Student: A tyrosine sits among helices rich in hydrophobic and basic side chains at this site. The target is the sensor of ECF-type sigma factor from Croceimicrobium.

Target sequence: MKKLLFLSSLFLFGFIVNAQPEDFKKVEAYKTKFITDELDLSPEEAQKFWPVYNEYNKKLNELHQKRMEGMSRREVHDKWDELDDATLEKIALEELQNQKKIAELKLEYYDKFKAALGSRKAATFYRIEIEFHRRLMESLGRRRGRP

Starting minibinder, 64 residues: DDDDDDDFFDDLIDALVPAARSVIESSDDDDVDDKNNPIVSLAIKLVNGDASDDEIDDLLYLLV

Backbone model:
């Protein structure tokens, strides 16, 4: 039974890989291209940068996933008037603590990005992350027909 | 109001939507817990155009 469940997981992974890997690789490639172009990375800089970025991004991803463990932001919005003060305080403080951990991660990795790229490109990288998100959100807004 | 200045991000979203749909379709096959999976919920929200900024960030870190 456990071996059959393991084989079933491998089958599901193979099914997901056929449907997801090309689409996910395209999404990943778009983000990689955006960062490479905006930082104007030389080949030497890229060799130093990408291992650091991949470690950073994995840790950042884990912090974003922890946000998903509680009541979603949509649920909080929809139930705002029903939540008591203590619950709202807990939700607010958990979000602030998550943002604090994200800021601490970014500070920790700044020195590593600086070692890879120098201070100008390291600082520019954090600006590029903000720009990537902003432009993605603008494009999504236009698709929903927003002015 | 120039729709052409973000073709790169339009193309990225065109790739992101099928990826999210594949997550939704895969979740229906084998696992009741997948229907309550927050990844599947985010994928549905993205496809429906209903995801918040934080939800899109979370989904991007799962996909990339």
């Amino acid at each position: 039974m456990k071996k059959l469940l393991f084989l079933s997981s491998l089958f599901l992974f193979g099914f997901i890989v056929n449907a997801q890997p090309e689409d996910f690789k395209k999404v990943e490639a778009y983000k990689t291209k955006f960062i490479t172009d905006e930082l104007d990375l030389s080949p030497e800089e890229a060799q130093k940068f990408w291992p650091v970025y991949n470690e950073y991004n994995k840790k950042l991803n884990e912090l974003h996933q922890k946000r998903m463990e509680g009541m979603s932001r949509r649920e909080v919005h929809d139930k705002w008037d029903e939540l008591d003060d203590a619950t709202l305080e807990k939700i607010a403080l958990e979000e602030l603590q998550n943002q604090k951990k994200i800021a601490e991660l970014k500070l920790e990795y700044y020195d590593k990005f600086k070692a890879a790229l120098g201070s100008r490109k390291a600082a520019t990288f954090y600006r590029i992350e903000i720009e990537f998100h902003r432009r993605l959100m603008e494009s999504l807004g236009r698709r929903r027909g927003r002015p | 109001d120039d729709d052409d200045d973000d073709d790169f991000f339009d193309d990225l979203i065109d790739a992101l939507v099928p990826a999210a749909r594949s997550v939704i379709e895969s979740s229906d096959d084998d696992d009741v817990d997948d229907k309550n999976n927050p990844i599947v919920s985010l994928a549905i929200k993205l496809v429906n155009g209903d995801a918040s900024d934080d939800e899109i960030d979370d989904l991007l870190y799962l996909l990339v």

How do they meet?

Tutor: Every structure and binding outcome here is predicted rather than measured. That tyrosine is the target's Tyr30. The binder's first helix lays hydrophobic side chains against it and target Phe34, Phe132 and Leu136, while its aspartates pair with target arginines. Its third helix reaches target Met68 and Met137.

Student: The starting design is the current lead, then. What do the binder edits Asp53His and Val64His do?

Tutor: They are expected to reduce affinity. Binder Asp53 rests against target Met137, and the terminal Val64 against target Val27 and Lys31. With histidines there, the variant has no reliable placement. A bulky polar ring may suit the valine's position poorly, but either edit could be responsible.

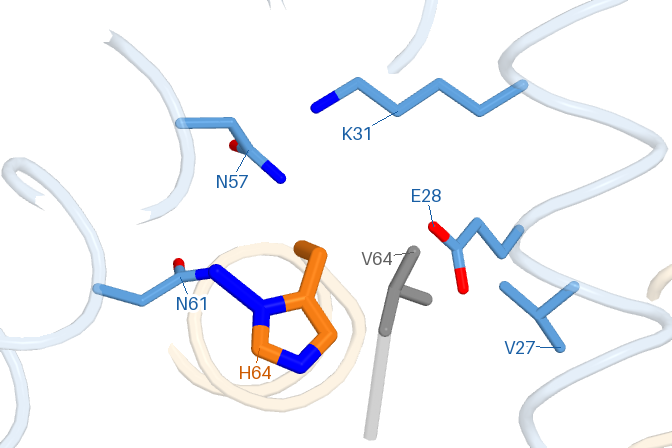
Val64His near target Val27, Glu28 and Lys31, with the old side chain gray, the new one orange and target residues blue. The close-ups each come from a single predicted structure, whose polar contacts are dashed; some don't hold up in repeat predictions, and the text doesn't count them.

Student: What about Val64Ala, together with Val23Thr?

Tutor: This variant is predicted to bind more weakly, and its position on the target is uncertain. Alanine offers less surface to target Val27, while threonine adds polarity where binder Val23 grazes target Gln20 and Phe24. Both could erode hydrophobic contact.

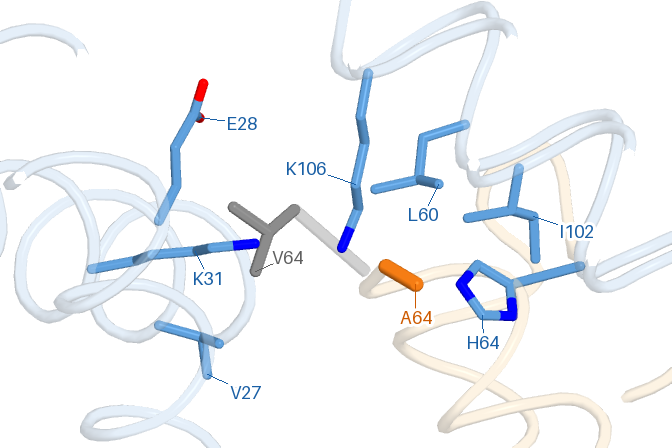
Val64Ala overlaid on the earlier pose, near target Val27 and Lys31.

Student: How do Phe8Leu and Ile39Leu fare?

Tutor: Predicted binding is about the same, so the current lead stays. Binder Leu8 keeps the phenylalanine's contacts with target Tyr30 and Phe34 but misses Lys33, suggesting the ring is dispensable. Binder Leu39 gives up a faint contact with target Met68.

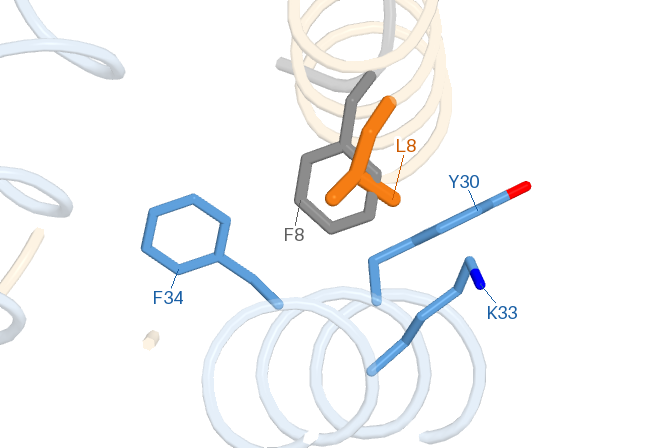
Phe8Leu beside target Tyr30, Lys33 and Phe34.

Student: And Phe8Ile with Leu62Ser?

Tutor: That pair is disfavored by the calculation, and no dependable complex emerges. Binder Leu62 lies against target Gln65 and Met68, which a small polar serine would probably cover poorly. Isoleucine, branching near the backbone, might also fit awkwardly against target Tyr30 and Phe34.

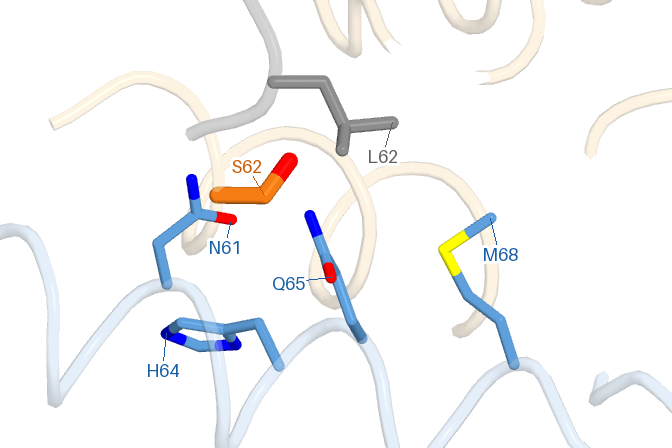
Leu62Ser superimposed on the earlier pose, with target His64, Gln65 and Met68.

Student: What happens with Phe9His and Leu60Phe?

Tutor: The variant is expected to be a weaker binder. Binder Phe9 nestles among target Phe34, Phe132, Arg135 and Leu136, and binder Leu60 also meets that leucine. Histidine may be too polar here, or phenylalanine too bulky, though the new arrangement is too uncertain to tell.

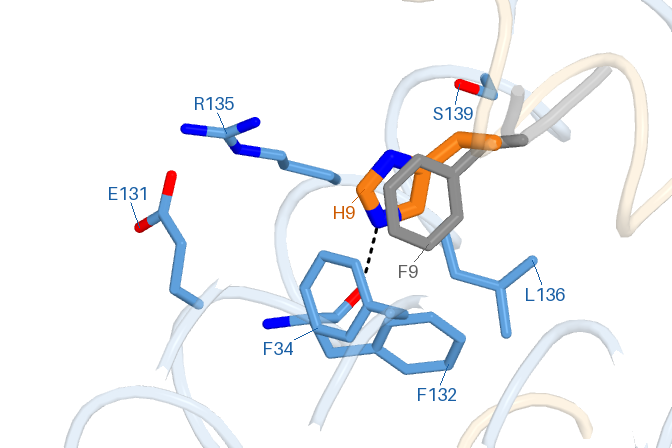
Phe9His among target Phe34, Phe132, Arg135 and Leu136.

Student: What comes of Gly49Ala and Glu55Asp?

Tutor: Expected affinity is essentially unchanged, and neither is kept. Binder Gly49 makes a backbone hydrogen bond to target Arg144, which alanine only brushes. The shorter Asp55 loses glutamate's marginal contact with target Ser72 and Arg74. These interactions appear to contribute little.

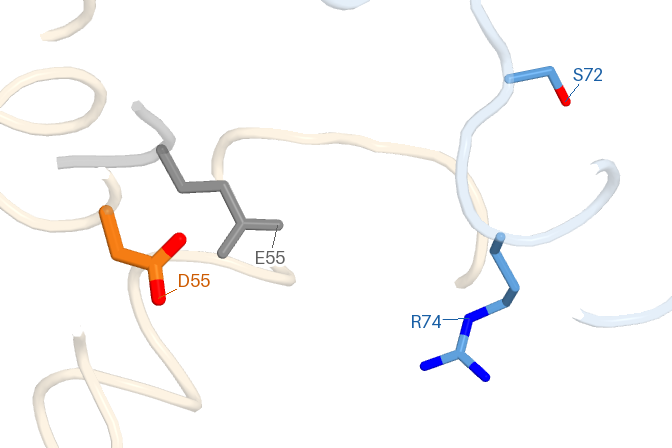
Glu55Asp near target Ser72 and Arg74.

Student: How about Leu12Ser with Leu60Glu?

Tutor: Together they are predicted to diminish binding, leaving no trustworthy docking arrangement. Both binder leucines touch target Leu136, and Leu12 also meets target Tyr30 and Phe132. Burying a hydroxyl or a carboxylate there would probably cost interactions with water that this nonpolar surface cannot replace.

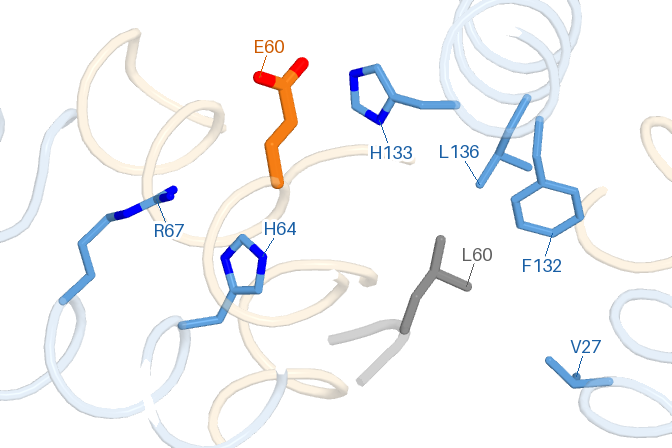
Leu60Glu overlaid on the earlier pose, near target Phe132, His133 and Leu136.

Student: What do Ile13Leu and Asp54Gln change?

Tutor: The calculation has no real preference, so the current lead stands. Like isoleucine, binder Leu13 contacts target Leu136, Ser139, Leu140 and Arg143. Binder Gln54 still touches target Arg73 but loses the salt bridge. A new one between binder Asp53 and target Arg144 may compensate.

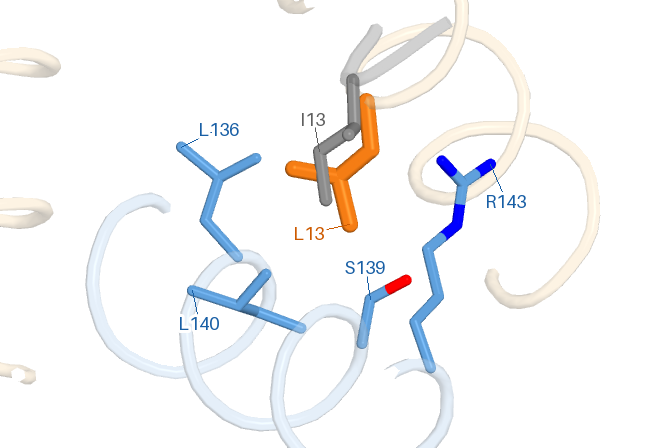
Ile13Leu with target Leu136, Ser139, Leu140 and Arg143.

Student: And Leu12Val with Leu62Ile?

Tutor: This variant is predicted to bind more tightly and becomes the current lead. Binder Val12 keeps target Tyr30 and Leu136 but loses Phe132, while binder Ile62 keeps target Met68 but loses Gln65. Those losses don't explain the gain. The binder may settle differently, since its Ala15, Asp53 and Val64 now reach target Tyr30, Arg144 and Leu136, respectively.

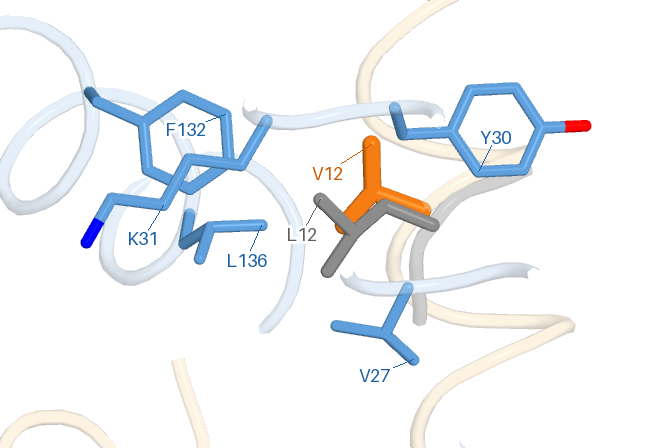
Leu12Val among target Tyr30, Phe132 and Leu136.

Student: From there, what do Ala19Ser and Val64Ser do?

Tutor: They are expected to reduce affinity sharply, and the binder can no longer be placed reliably. Its Ala19 sits against target Asp23 and Phe24, and its Val64 against target Val27, Phe132 and Leu136. Hydroxyls probably suit these largely hydrophobic contacts poorly.

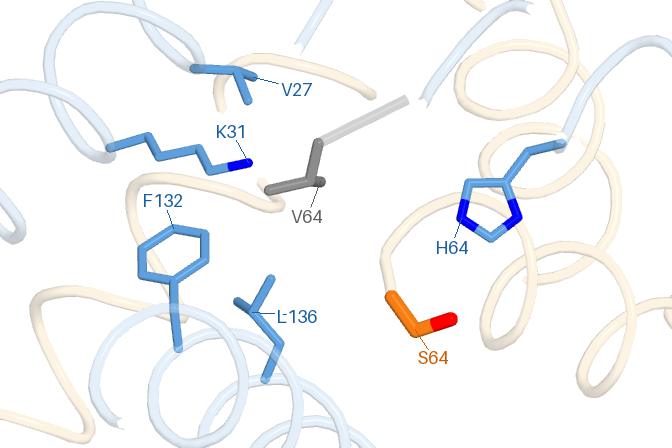
Val64Ser superimposed on the earlier pose, beside target Val27, Phe132 and Leu136.

Student: What about Ile56Ala and Leu63Phe?

Tutor: The pair is predicted to boost binding greatly, and both edits join the current lead. Binder Ala56 retains target Met137 but gives up Leu140 and Arg144. Binder Phe63 meets target Phe24, as leucine does. Contact between aromatic rings may help, as may relief of crowding by alanine, but no variant separates the two.

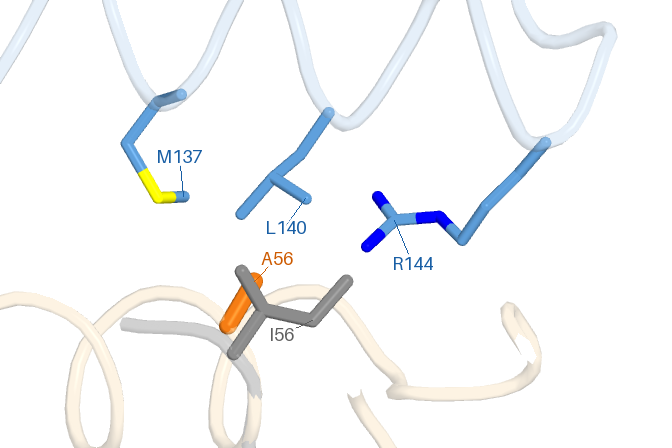
Ile56Ala near target Met137, Leu140 and Arg144.

Student: How do Leu16Ala and Ile39Val compare with that?

Tutor: They are expected to make a weaker binder. Binder Leu16 leans on target Val27, and binder Ile39 now lies against target Gln65 and Met68. Their shorter replacements only skim target Val27 and Met68, respectively, so lost reach is a plausible cause.

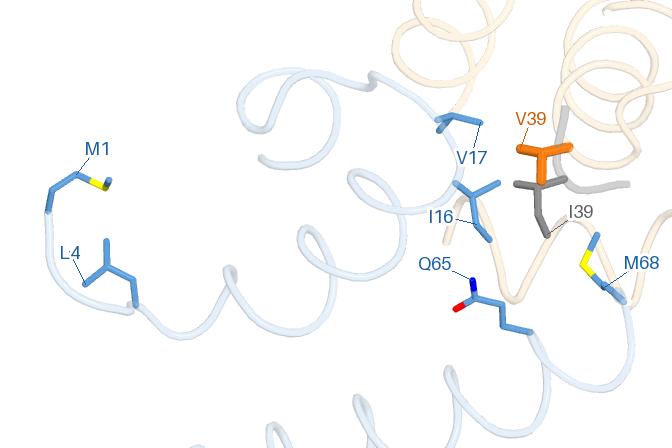
Ile39Val with target Gln65 and Met68.

Student: And Ala19Lys with Gly49Tyr?

Tutor: The calculation strongly disfavors them and finds no convincing placement. Lysine puts a long, charged chain where binder Ala19 fits against target Asp23 and Phe24. Tyrosine replaces a loop glycine that only grazes target Arg144. Crowding or loop strain could be responsible.

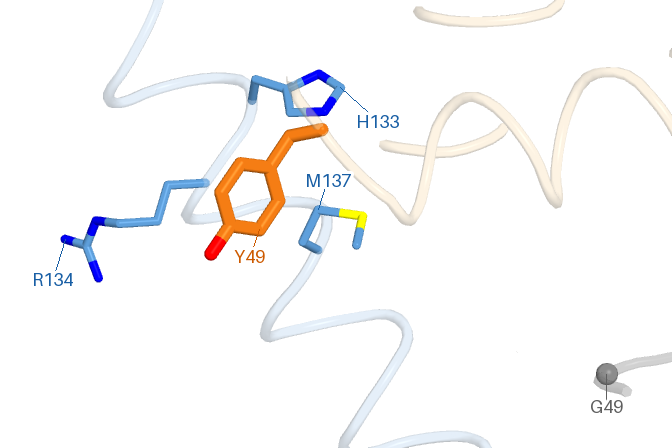
Gly49Tyr overlaid on the earlier pose, near target His133, Arg134 and Met137.

Student: What is the effect of Asp6Gly and Asp11Asn?

Tutor: The variant is predicted to bind more weakly. Binder Gly6 loses the aspartate's salt bridges to target Arg135 and Arg142, and binder Asp10 loses its bridge to the latter too. Binder Asn11 still touches target Tyr30. Lost charge pairing seems the likeliest reason, though glycine may also loosen the helix.

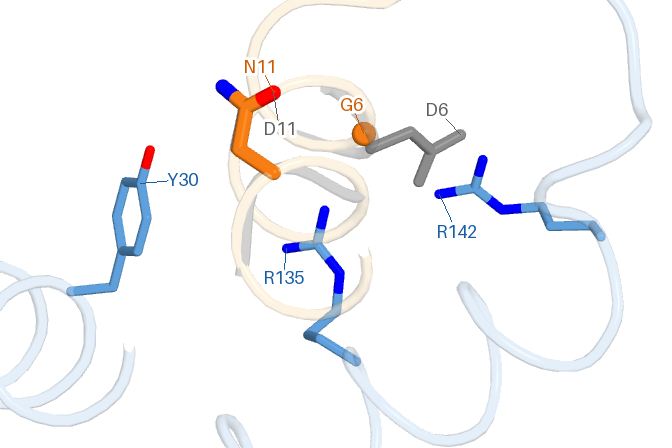
Asp6Gly and Asp11Asn with target Tyr30, Arg135 and Arg142.

Student: How about Asp3Phe with Tyr61Asn?

Tutor: These are expected to enhance affinity, and the variant becomes the current lead. Binder Asp3 has no steady partner, whereas Phe3 lies against target Phe34, Asp37 and Glu38 and makes a backbone hydrogen bond to Arg135. Binder Asn61 keeps target His64 but loses His133 and a backbone hydrogen bond to the target's own Asn61. The added ring contact, with less negative charge near those acids, may drive the gain, but neither edit appears alone.

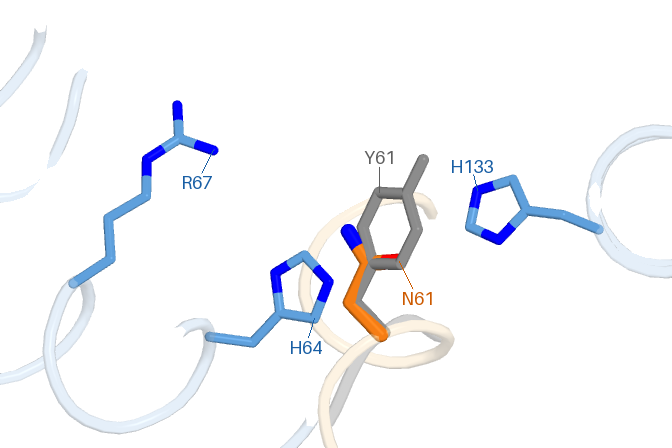
Tyr61Asn beside target His64, Arg67 and His133.

Student: What follows from Asp33Leu and Leu59Trp?

Tutor: They are predicted to diminish binding severely, with no well-defined complex. Binder Asp33 touches target Met1, and binder Leu59 scarcely reaches target Leu140. Such modest contacts don't explain the drop, although a bulky tryptophan might disturb the binder's own fold.

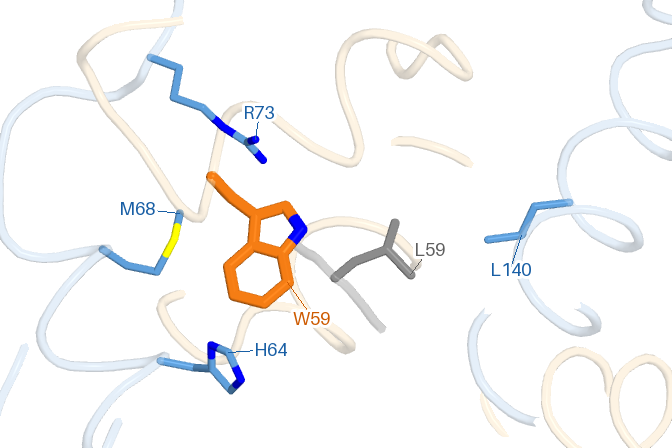
Leu59Trp superimposed on the earlier pose, with target His64, Met68, Arg73 and Leu140.

Student: And Ala19Val with Val32Ile?

Tutor: This variant is disfavored by the calculation. Binder Val19 keeps alanine's contacts with target Asp23 and Phe24, but binder Val23 and Phe63 both lose that phenylalanine. Binder position 32 has no steady target contact either way, so the larger Val19 may be displacing its neighbors.

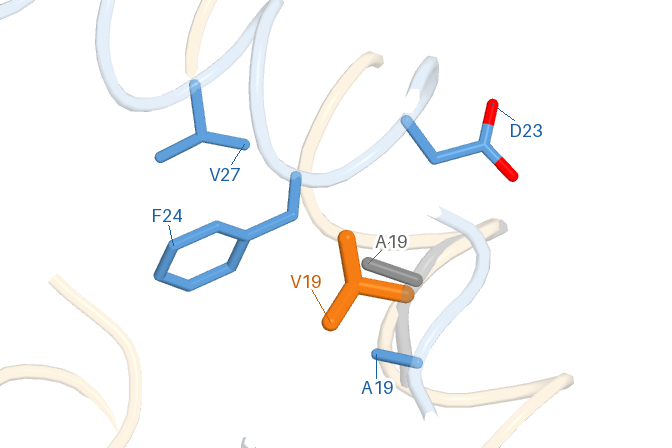
Ala19Val near target Asp23, Phe24 and Val27.

Student: Which design comes out best overall?

Tutor: The one carrying Asp3Phe, Leu12Val, Ile56Ala, Tyr61Asn, Leu62Ile and Leu63Phe. It is expected to be a far stronger binder than the start, and its interface is predicted with confidence.

Final sequence: DDFDDDDFFDDVIDALVPAARSVIESSDDDDVDDKNNPIVSLAIKLVNGDASDDEADDLLNIFV

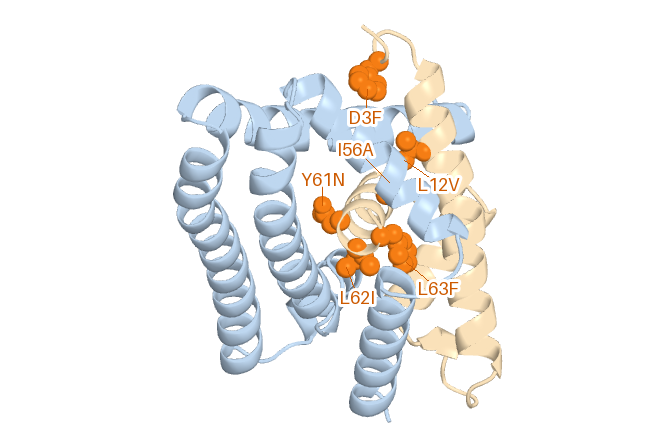
The whole final complex, with the target pale blue, the binder pale orange and side chains that differ from the start as orange spheres.

Student: So what does this target want from a binder?

Tutor: The edits come in pairs, so preferences at single positions are inferences. The predictions favor a hydrophobic center, with binder Phe9, Val12, Ile13, Leu60 and Val64 gathered around target Leu136. Leucine seems acceptable at binder positions 8 and 13. Around that center, they favor binder Phe3 against target Phe34 and binder Phe63 against target Phe24, along with aliphatic chains at binder positions 16, 39 and 62 long enough to reach target Val27, Gln65 and Met68.

Larger is not always favored. Alanine serves at binder position 56, and every variant replacing binder Ala19 is predicted to bind more weakly. At the rim, the predictions favor aspartates facing target arginines, especially binder Asp6 opposite target Arg135 and Arg142, while the charge of binder Asp54 seems dispensable. They argue against polar replacements at binder positions 9, 12, 60, 62 and 64, against trimming its Val64, and against added bulk at its Ala19.